Designing an antibody against a PepSY-like protein

The target was a putative PepSY-like beta-lactamase inhibitor from Leeuwenhoekiella, possibly just one domain of it.

Target sequence: MKNVKLMLLGLTGITAVHAQDLTPDRVPQAIRASFQQNYAQATDVEWEQEYPGYSVAFEVDRMDHEIWYDKSGAILKSEQELTVDELPQGVHDALLKAHKDFTIEEVEKLDIKGKITYTVELEKGWFQEREVVVDATGKILSDLED

Starting antibody, heavy and light variable domains: VH: EVQLQESGAELMKPGASVKISCKATGYSYISYVTEWIKQRPGHSLEWIGEIHTGDGETYYNEKVKGKVTFTADASSNTAYMQLSSLTSEDSAVYYCARRGYLRQYWGQGTTLTVSS VL: DIELTQSPATLSVTPGDSVSLSCRASQSVSNKLHWYQQKSHESPRLLIKYVSSLLSGIPSRFSGSGSGTDFTLSINSVETEDFGVYFCQQTYSENVTFGGGTKLDIK

A model of the two together, with the target as the first chain:
Amino acid sequence: MKNVKLMLLGLTGITAVHAQDLTPDRVPQAIRASFQQNYAQATDVEWEQEYPGYSVAFEVDRMDHEIWYDKSGAILKSEQELTVDELPQGVHDALLKAHKDFTIEEVEKLDIKGKITYTVELEKGWFQEREVVVDATGKILSDLED
Amino acid sequence: EVQLQESGAELMKPGASVKISCKATGYSYISYVTEWIKQRPGHSLEWIGEIHTGDGETYYNEKVKGKVTFTADASSNTAYMQLSSLTSEDSAVYYCARRGYLRQYWGQGTTLTVSS
Amino acid sequence: DIELTQSPATLSVTPGDSVSLSCRASQSVSNKLHWYQQKSHESPRLLIKYVSSLLSGIPSRFSGSGSGTDFTLSINSVETEDFGVYFCQQTYSENVTFGGGTKLDIK
Repeated sequence: MKNVKLMLLGLTGITAVHAQDLTPDRVPQAIRASFQQNYAQATDVEWEQEYPGYSVAFEVDRMDHEIWYDKSGAILKSEQELTVDELPQGVHDALLKAHKDFTIEEVEKLDIKGKITYTVELEKGWFQEREVVVDATGKILSDLED
Repeated sequence: EVQLQESGAELMKPGASVKISCKATGYSYISYVTEWIKQRPGHSLEWIGEIHTGDGETYYNEKVKGKVTFTADASSNTAYMQLSSLTSEDSAVYYCARRGYLRQYWGQGTTLTVSS
Repeated sequence: DIELTQSPATLSVTPGDSVSLSCRASQSVSNKLHWYQQKSHESPRLLIKYVSSLLSGIPSRFSGSGSGTDFTLSINSVETEDFGVYFCQQTYSENVTFGGGTKLDIK
């Protein structure tokens, strides 16, 4: 999953490069140290200032990650791309039971202070798409046509 | 590894019917969708339609209504496309394709030649 | 039907050149625009789904951009293995359509 930054262009259409990205030295040292300790293998690291603190988007083994920190360095939420094999069995089974002929194309895990949900992109053939949000017990919370 | 194997090349006369098969190997027993695509020599790809093996639904390109029929045999993991009332306009390579986890699989293509 | 118009029809380049291939839709297809490569005597191969998402195993020199009606496939520093025909595909409507193709040839 890629973050696309929209830069505000002047009336002449001037394009700015690297808008809204923070250089690492503008991120508090406590947050950078925690990140480096836990994600030394991260690539494509991009920081943003994002109220009430900071966010970092990065990749590990080609899987997208994003972490939101408060100003003190505590994690407010985290999001990471998973493979289908990393879904809990109960979640996987619930999705397939509810969605015949669909294939799972993307899986993201959202962790908000220990509350885990999964956002799953499902596709059936070439033109039917659904986005399903499911909790860790397999309960479907949202099921929307894309 | 999943592979889609199509039936062999066909040489047919106008007015005949033909049935092209697409068998998946290396595949578990999961319901799926098979796409069918036509490519005439020197032309682009043309979507013919798709068959959904779980609920049995079919979708056809409006241009092929009445010419094409999709069927499937879940026990053999094989999808079929039947073309009727063949004309020289049906001469093409026909592909089957389906979506899998992390990738898209395509058959090798079936060449159909309709010659008067 | 949503018509996809690709330009140019043929693009002759030397390995190492960077190129951009255009796909224009007759109406908005949102982000439901995909790019395929087809080499001589081979089945098509999906390169990019949803405008800009590279499939696993596709080299990073390939990239896609655009939205709505205007889309671009870019190849940074073409390699000899990249020669072939490139098709765009829209899946916004139930009647899926492909563009006419751009042939990428060696100069």

The site in question spanned helix, strand and loop, taking in target residues 82 to 105 in patches, along with 123 to 129. Numbering ran sequentially along each chain rather than by an antibody scheme. All structures and binding effects were computed, and would need confirming by experiment. The starting antibody, our first lead, could not be placed on the target with confidence.

1. Predicted binding after heavy Y32F improved greatly. With the hydroxyl removed from this CDR-H1 ring, the antibody took up a defined position, although Phe32 only grazed target Asp101. The hydroxyl may have been awkward to accommodate, but so slight a contact did not explain the gain. This mutant became the current lead.

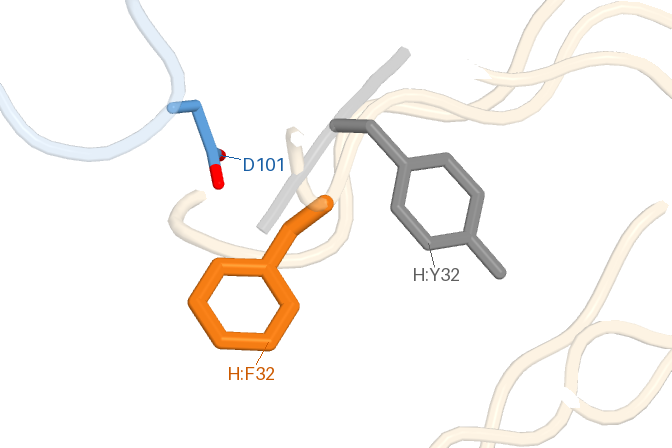
Heavy Y32F is shown near target Asp101, with the old side chain gray, the new one orange and target residues blue. Here and below, any dashes link polar atoms that lie close in one sampled model; the text counts only contacts that most of the models share.

2. We evaluated heavy E35D, which badly hurt predicted binding. Glu35 in CDR-H1 had just reached target Gly125 and Trp126, and with Asp no reliable binding mode emerged. The charge was the same, so the missing methylene presumably mattered, for reach or for shaping the antibody's surface.

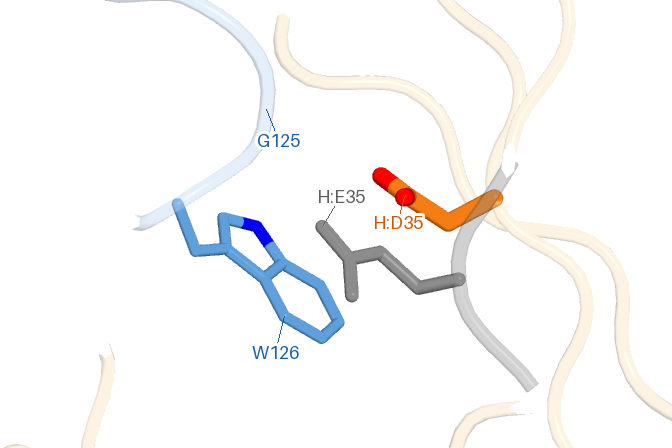
Heavy E35D is shown with target Gly125 and Trp126.

3. According to the prediction, heavy D55N with light N31F/S52H bound far worse than the current lead. Heavy Asp55 in CDR-H2 had formed a salt bridge with target Lys124, while the light positions, in CDR-L1 and CDR-L2, had no lasting target contact. The mutant could not be placed reliably. The lost charge was a natural suspect, but three substitutions had come together.

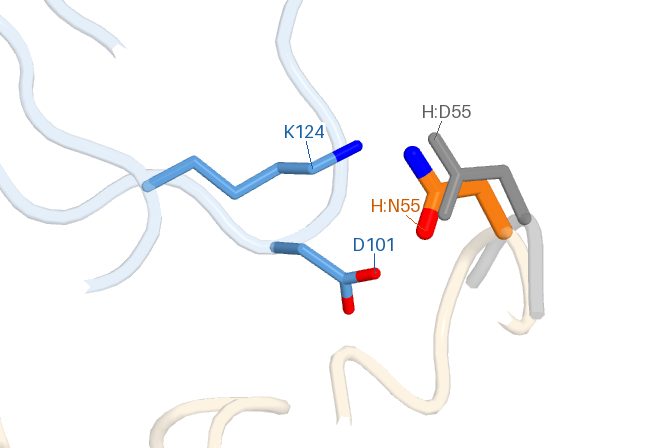
Heavy D55N is laid onto the earlier design's pose, with target Asp101 and Lys124.

4. Modelled binding after heavy V33Y fell sharply. Val33 in CDR-H1 had rested against target Asp101, and with Tyr the complex became uncertain. A large ring probably did not fit where the compact valine had sat.

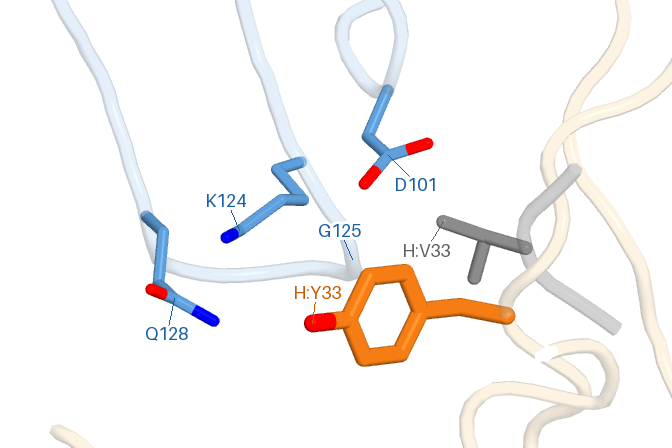
Heavy V33Y is shown with target Asp101, Lys124, Gly125 and Gln128.

5. Next we evaluated heavy V33E, which hurt predicted binding. Glu33 left target Asp101 to lie against Lys124 and Gly125, hydrogen bonding to the Gly125 backbone. Other heavy residues gained packing on target Trp126, but heavy Tyr29 lost its hold on target Leu96 and the Phe102 backbone. Together with the tyrosine result, this suggested that position 33 preferred something small and nonpolar.

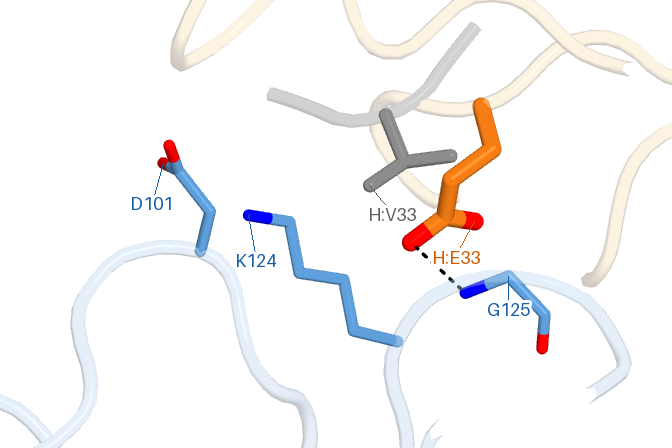
Heavy V33E is shown with target Asp101, Lys124 and Gly125.

6. Heavy Y29K/E57T/R99Y was predicted to bind about as well as the current lead. Position 29 in CDR-H1 lost its target contacts, and position 57 in CDR-H2 lost its salt bridge to target Lys124. In CDR-H3, Arg99 had paired with target Glu105 and Glu123, whereas Tyr99 kept only the packing on Trp126. Heavy Val33 gained contact with target Lys124 and Gly125, but it was unclear why so many losses cost so little. We kept the current lead.

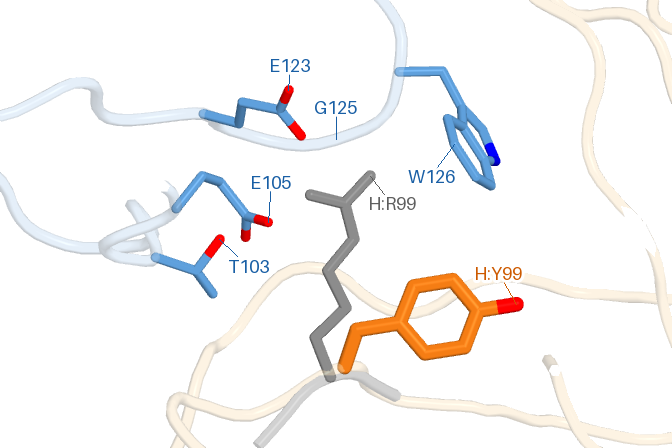
Heavy R99Y is shown with target Glu105, Glu123, Gly125 and Trp126.

7. Computed binding after heavy Y59G dropped steeply. Tyr59 in CDR-H2 had packed against target Phe127 and hydrogen bonded to Gln128. Glycine could do neither, and no dependable complex was found. The tyrosine seemed to suit this neighboring aromatic and polar pair, though glycine might also have loosened the antibody's backbone.

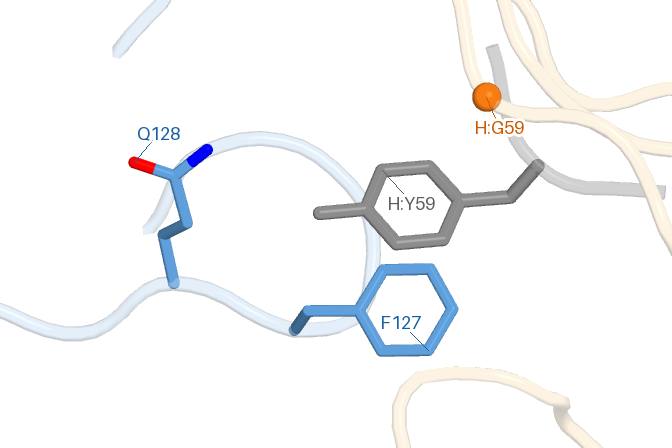
Heavy Y59G is shown with target Phe127 and Gln128.

8. We evaluated heavy F32D/L102F with light Y50N, which neither helped nor hurt predicted binding. Heavy Asp32 put a like charge near target Asp101, and heavy position 102 in CDR-H3 traded packing on target Val84 for a brush with Asp85. Light position 50 in CDR-L2 lost its hydrogen bond and packing with target Glu123. New hydrogen bonds from heavy Tyr29 and Glu35 may have compensated. These substitutions were not kept.

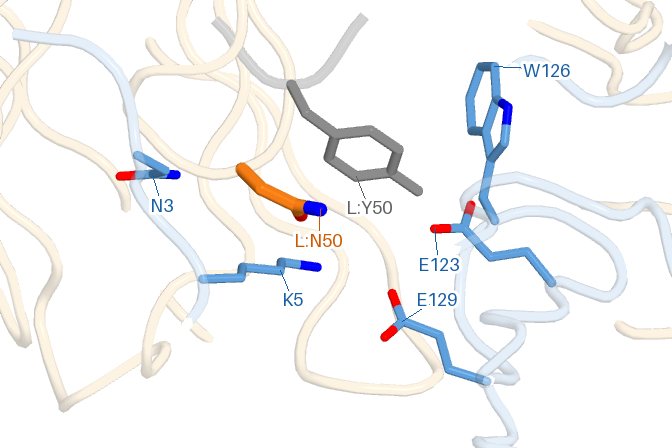
Light Y50N is shown with target Glu123, Trp126 and Glu129.

9. By the prediction, heavy D55N alone bound far worse than the current lead. Asp55 had bridged to target Lys124 despite lying near the like-charged Asp101, and Asn55 only skimmed both. Heavy Glu57 lost its bridge to Lys124 too. Apparently the attraction was worth more than the repulsion cost, and this substitution could have accounted for much of the loss in mutant 3.

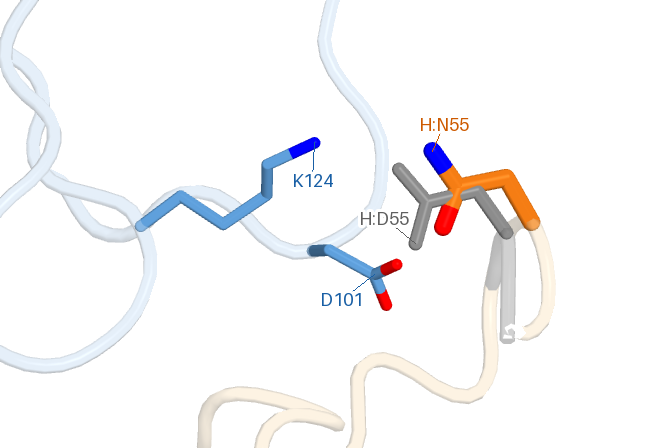
Heavy D55N is shown with target Asp101 and Lys124.

10. Predicted binding after light E94Y was reduced. Both Glu and Tyr at this CDR-L3 position packed against target Phe127, so the ring found no new partner. Heavy Tyr29 slipped off target Leu96, and heavy Glu57 lost its salt bridge. Mutant 8 had tolerated those same shifts, however, so the contacts left this decline unexplained.

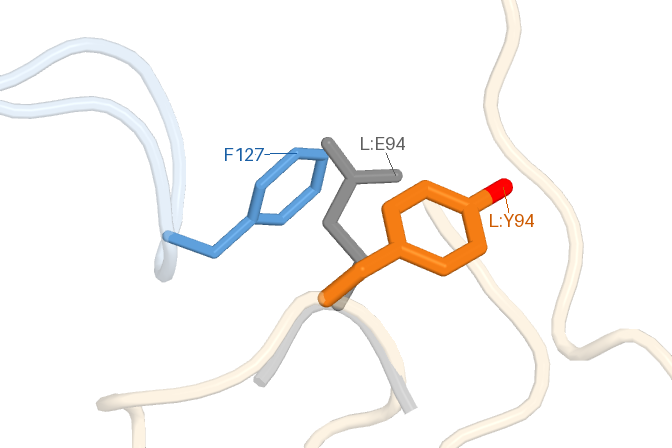
Light E94Y is shown with target Phe127, the old binder laid onto the new pose.

11. We then evaluated heavy H52G/L102Q/R103K, which helped predicted binding. In CDR-H2, His52 had leaned on target Lys124, while Gly52 made no lasting contact. In CDR-H3, position 102 left target Val84 and came just within reach of Glu105, and position 103 stayed clear of the target. Heavy Val33 now packed on target Lys124 and Gly125, perhaps using room the histidine had vacated. No single substitution could be credited, and all three entered the current lead.

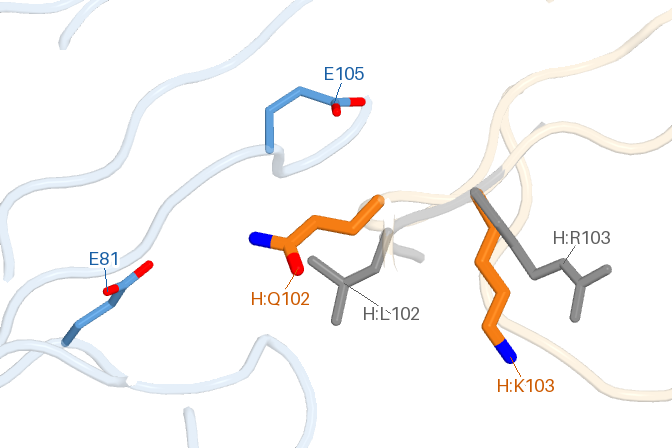
Heavy L102Q/R103K is shown with target Glu81 and Glu105, the old binder laid onto the new pose.

12. According to the prediction, heavy T34V bound better than the current lead. Neither residue at this CDR-H1 position held a target contact, and hydrogen bonds from heavy Tyr29 and light Tyr50 were actually lost. The interface therefore offered no explanation, though replacing a hydroxyl with a methyl may have improved the antibody's internal packing. We carried Val34 forward.

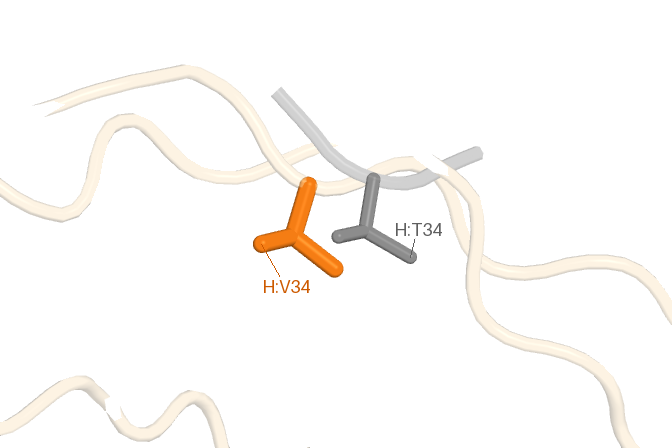
Heavy T34V is shown, with no target residue close enough to draw.

13. Modelled binding after heavy G52R/G54H/E57L was greatly reduced. In CDR-H2, Gly52 had grazed target Asp101, the Gly54 backbone had hydrogen bonded to it, and Glu57 had engaged target Lys124 and Gln128. The mutant had no trustworthy placement. Since mutant 6 had tolerated losing Glu57, crowding at the two glycines was a plausible but unproven cause.

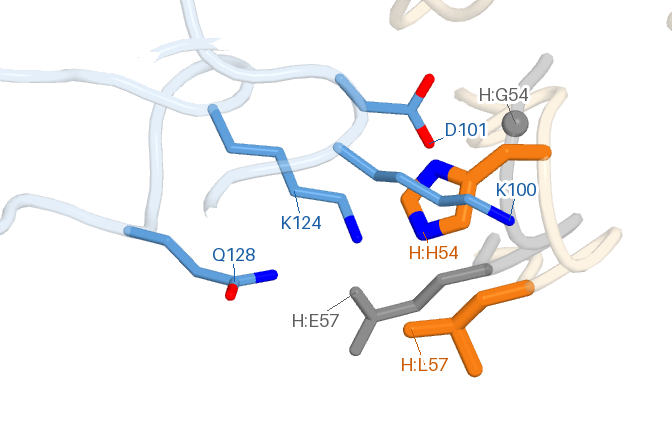
Heavy G54H/E57L is laid onto the earlier design's pose, with target Lys100, Asp101, Lys124 and Gln128.

14. We evaluated light Y50N by itself, and it left predicted binding about the same. Tyr50 had packed against target Glu123 and hydrogen bonded to it, while Asn50 hardly reached it. Light Lys49, a framework residue, gained a salt bridge to that glutamate and may have filled in. The current lead kept its tyrosine.

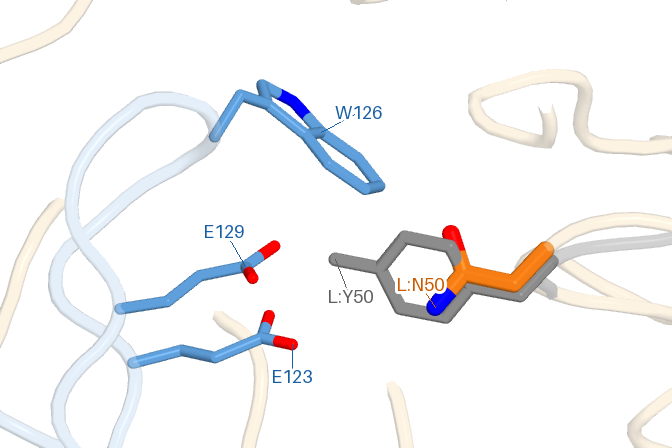
Light Y50N is shown with target Glu123, Trp126 and Glu129.

15. Heavy F32S/E50I/Y101G was predicted to bind worse than the current lead. Position 32 still hydrogen bonded to target Asp101. In CDR-H2, Ile50 kept Glu50's packing on target Phe127 but lost Gly125 and the hydrogen bond to the Trp126 backbone. In CDR-H3, Tyr101 had covered target Thr83, Val84 and Glu105, whereas glycine offered just a backbone hydrogen bond to Glu105. Either loss might have contributed, and the substitutions were dropped.

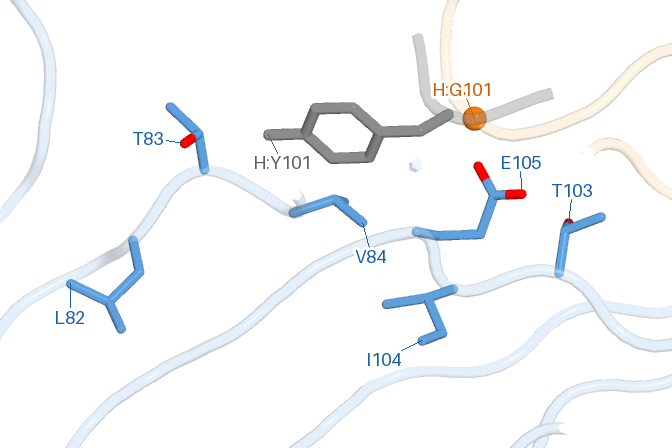
Heavy Y101G is shown with target Thr83, Val84 and Glu105.

The best design was mutant 12, carrying heavy Y32F/T34V/H52G/L102Q/R103K and the original light chain. It had a confidently modelled interface and was predicted to bind far better than the start.

Final sequences: VH: EVQLQESGAELMKPGASVKISCKATGYSYISFVVEWIKQRPGHSLEWIGEIGTGDGETYYNEKVKGKVTFTADASSNTAYMQLSSLTSEDSAVYYCARRGYQKQYWGQGTTLTVSS VL: DIELTQSPATLSVTPGDSVSLSCRASQSVSNKLHWYQQKSHESPRLLIKYVSSLLSGIPSRFSGSGSGTDFTLSINSVETEDFGVYFCQQTYSENVTFGGGTKLDIK

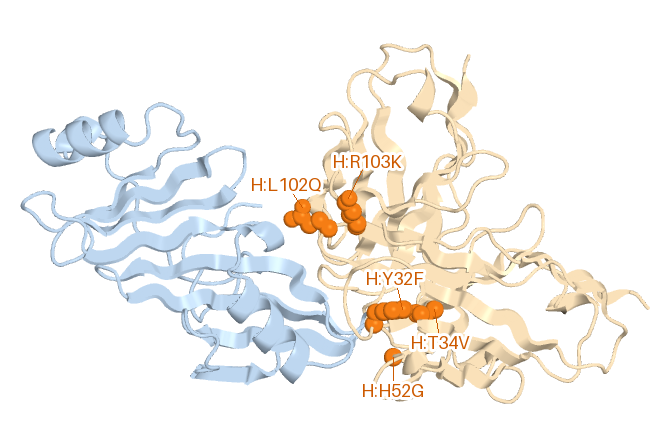
The final complex is shown with the target pale blue, the binder pale orange and side chains that differ from the start as orange spheres.

So what did this target want? The predictions favored a close fit around its stretch from Lys124 to Gln128. The clearest preferences, all on the heavy chain, were an acidic Asp55 for Lys124, an aromatic Tyr59 for Phe127 and Gln128, a compact Val33 against Lys124 and Gly125, and the longer Glu35 beside Trp126. Heavy Phe32 was favored over Tyr and Val34 over Thr, probably for indirect reasons.

Heavy Glu50, Gly54 and Tyr101 also carried the modelled interface, although they were only changed in combinations. Heavy Arg99 and light Lys32 and Lys49 met the target's glutamates, but Arg99 could be replaced in one combination, and light Tyr50 could give way to Asn. The predictions argued against bulk or negative charge at heavy 33, shortening heavy 35, neutralizing heavy 55, stripping the ring from heavy 59, placing Tyr at light 94 and, less certainly, crowding the CDR-H2 glycines.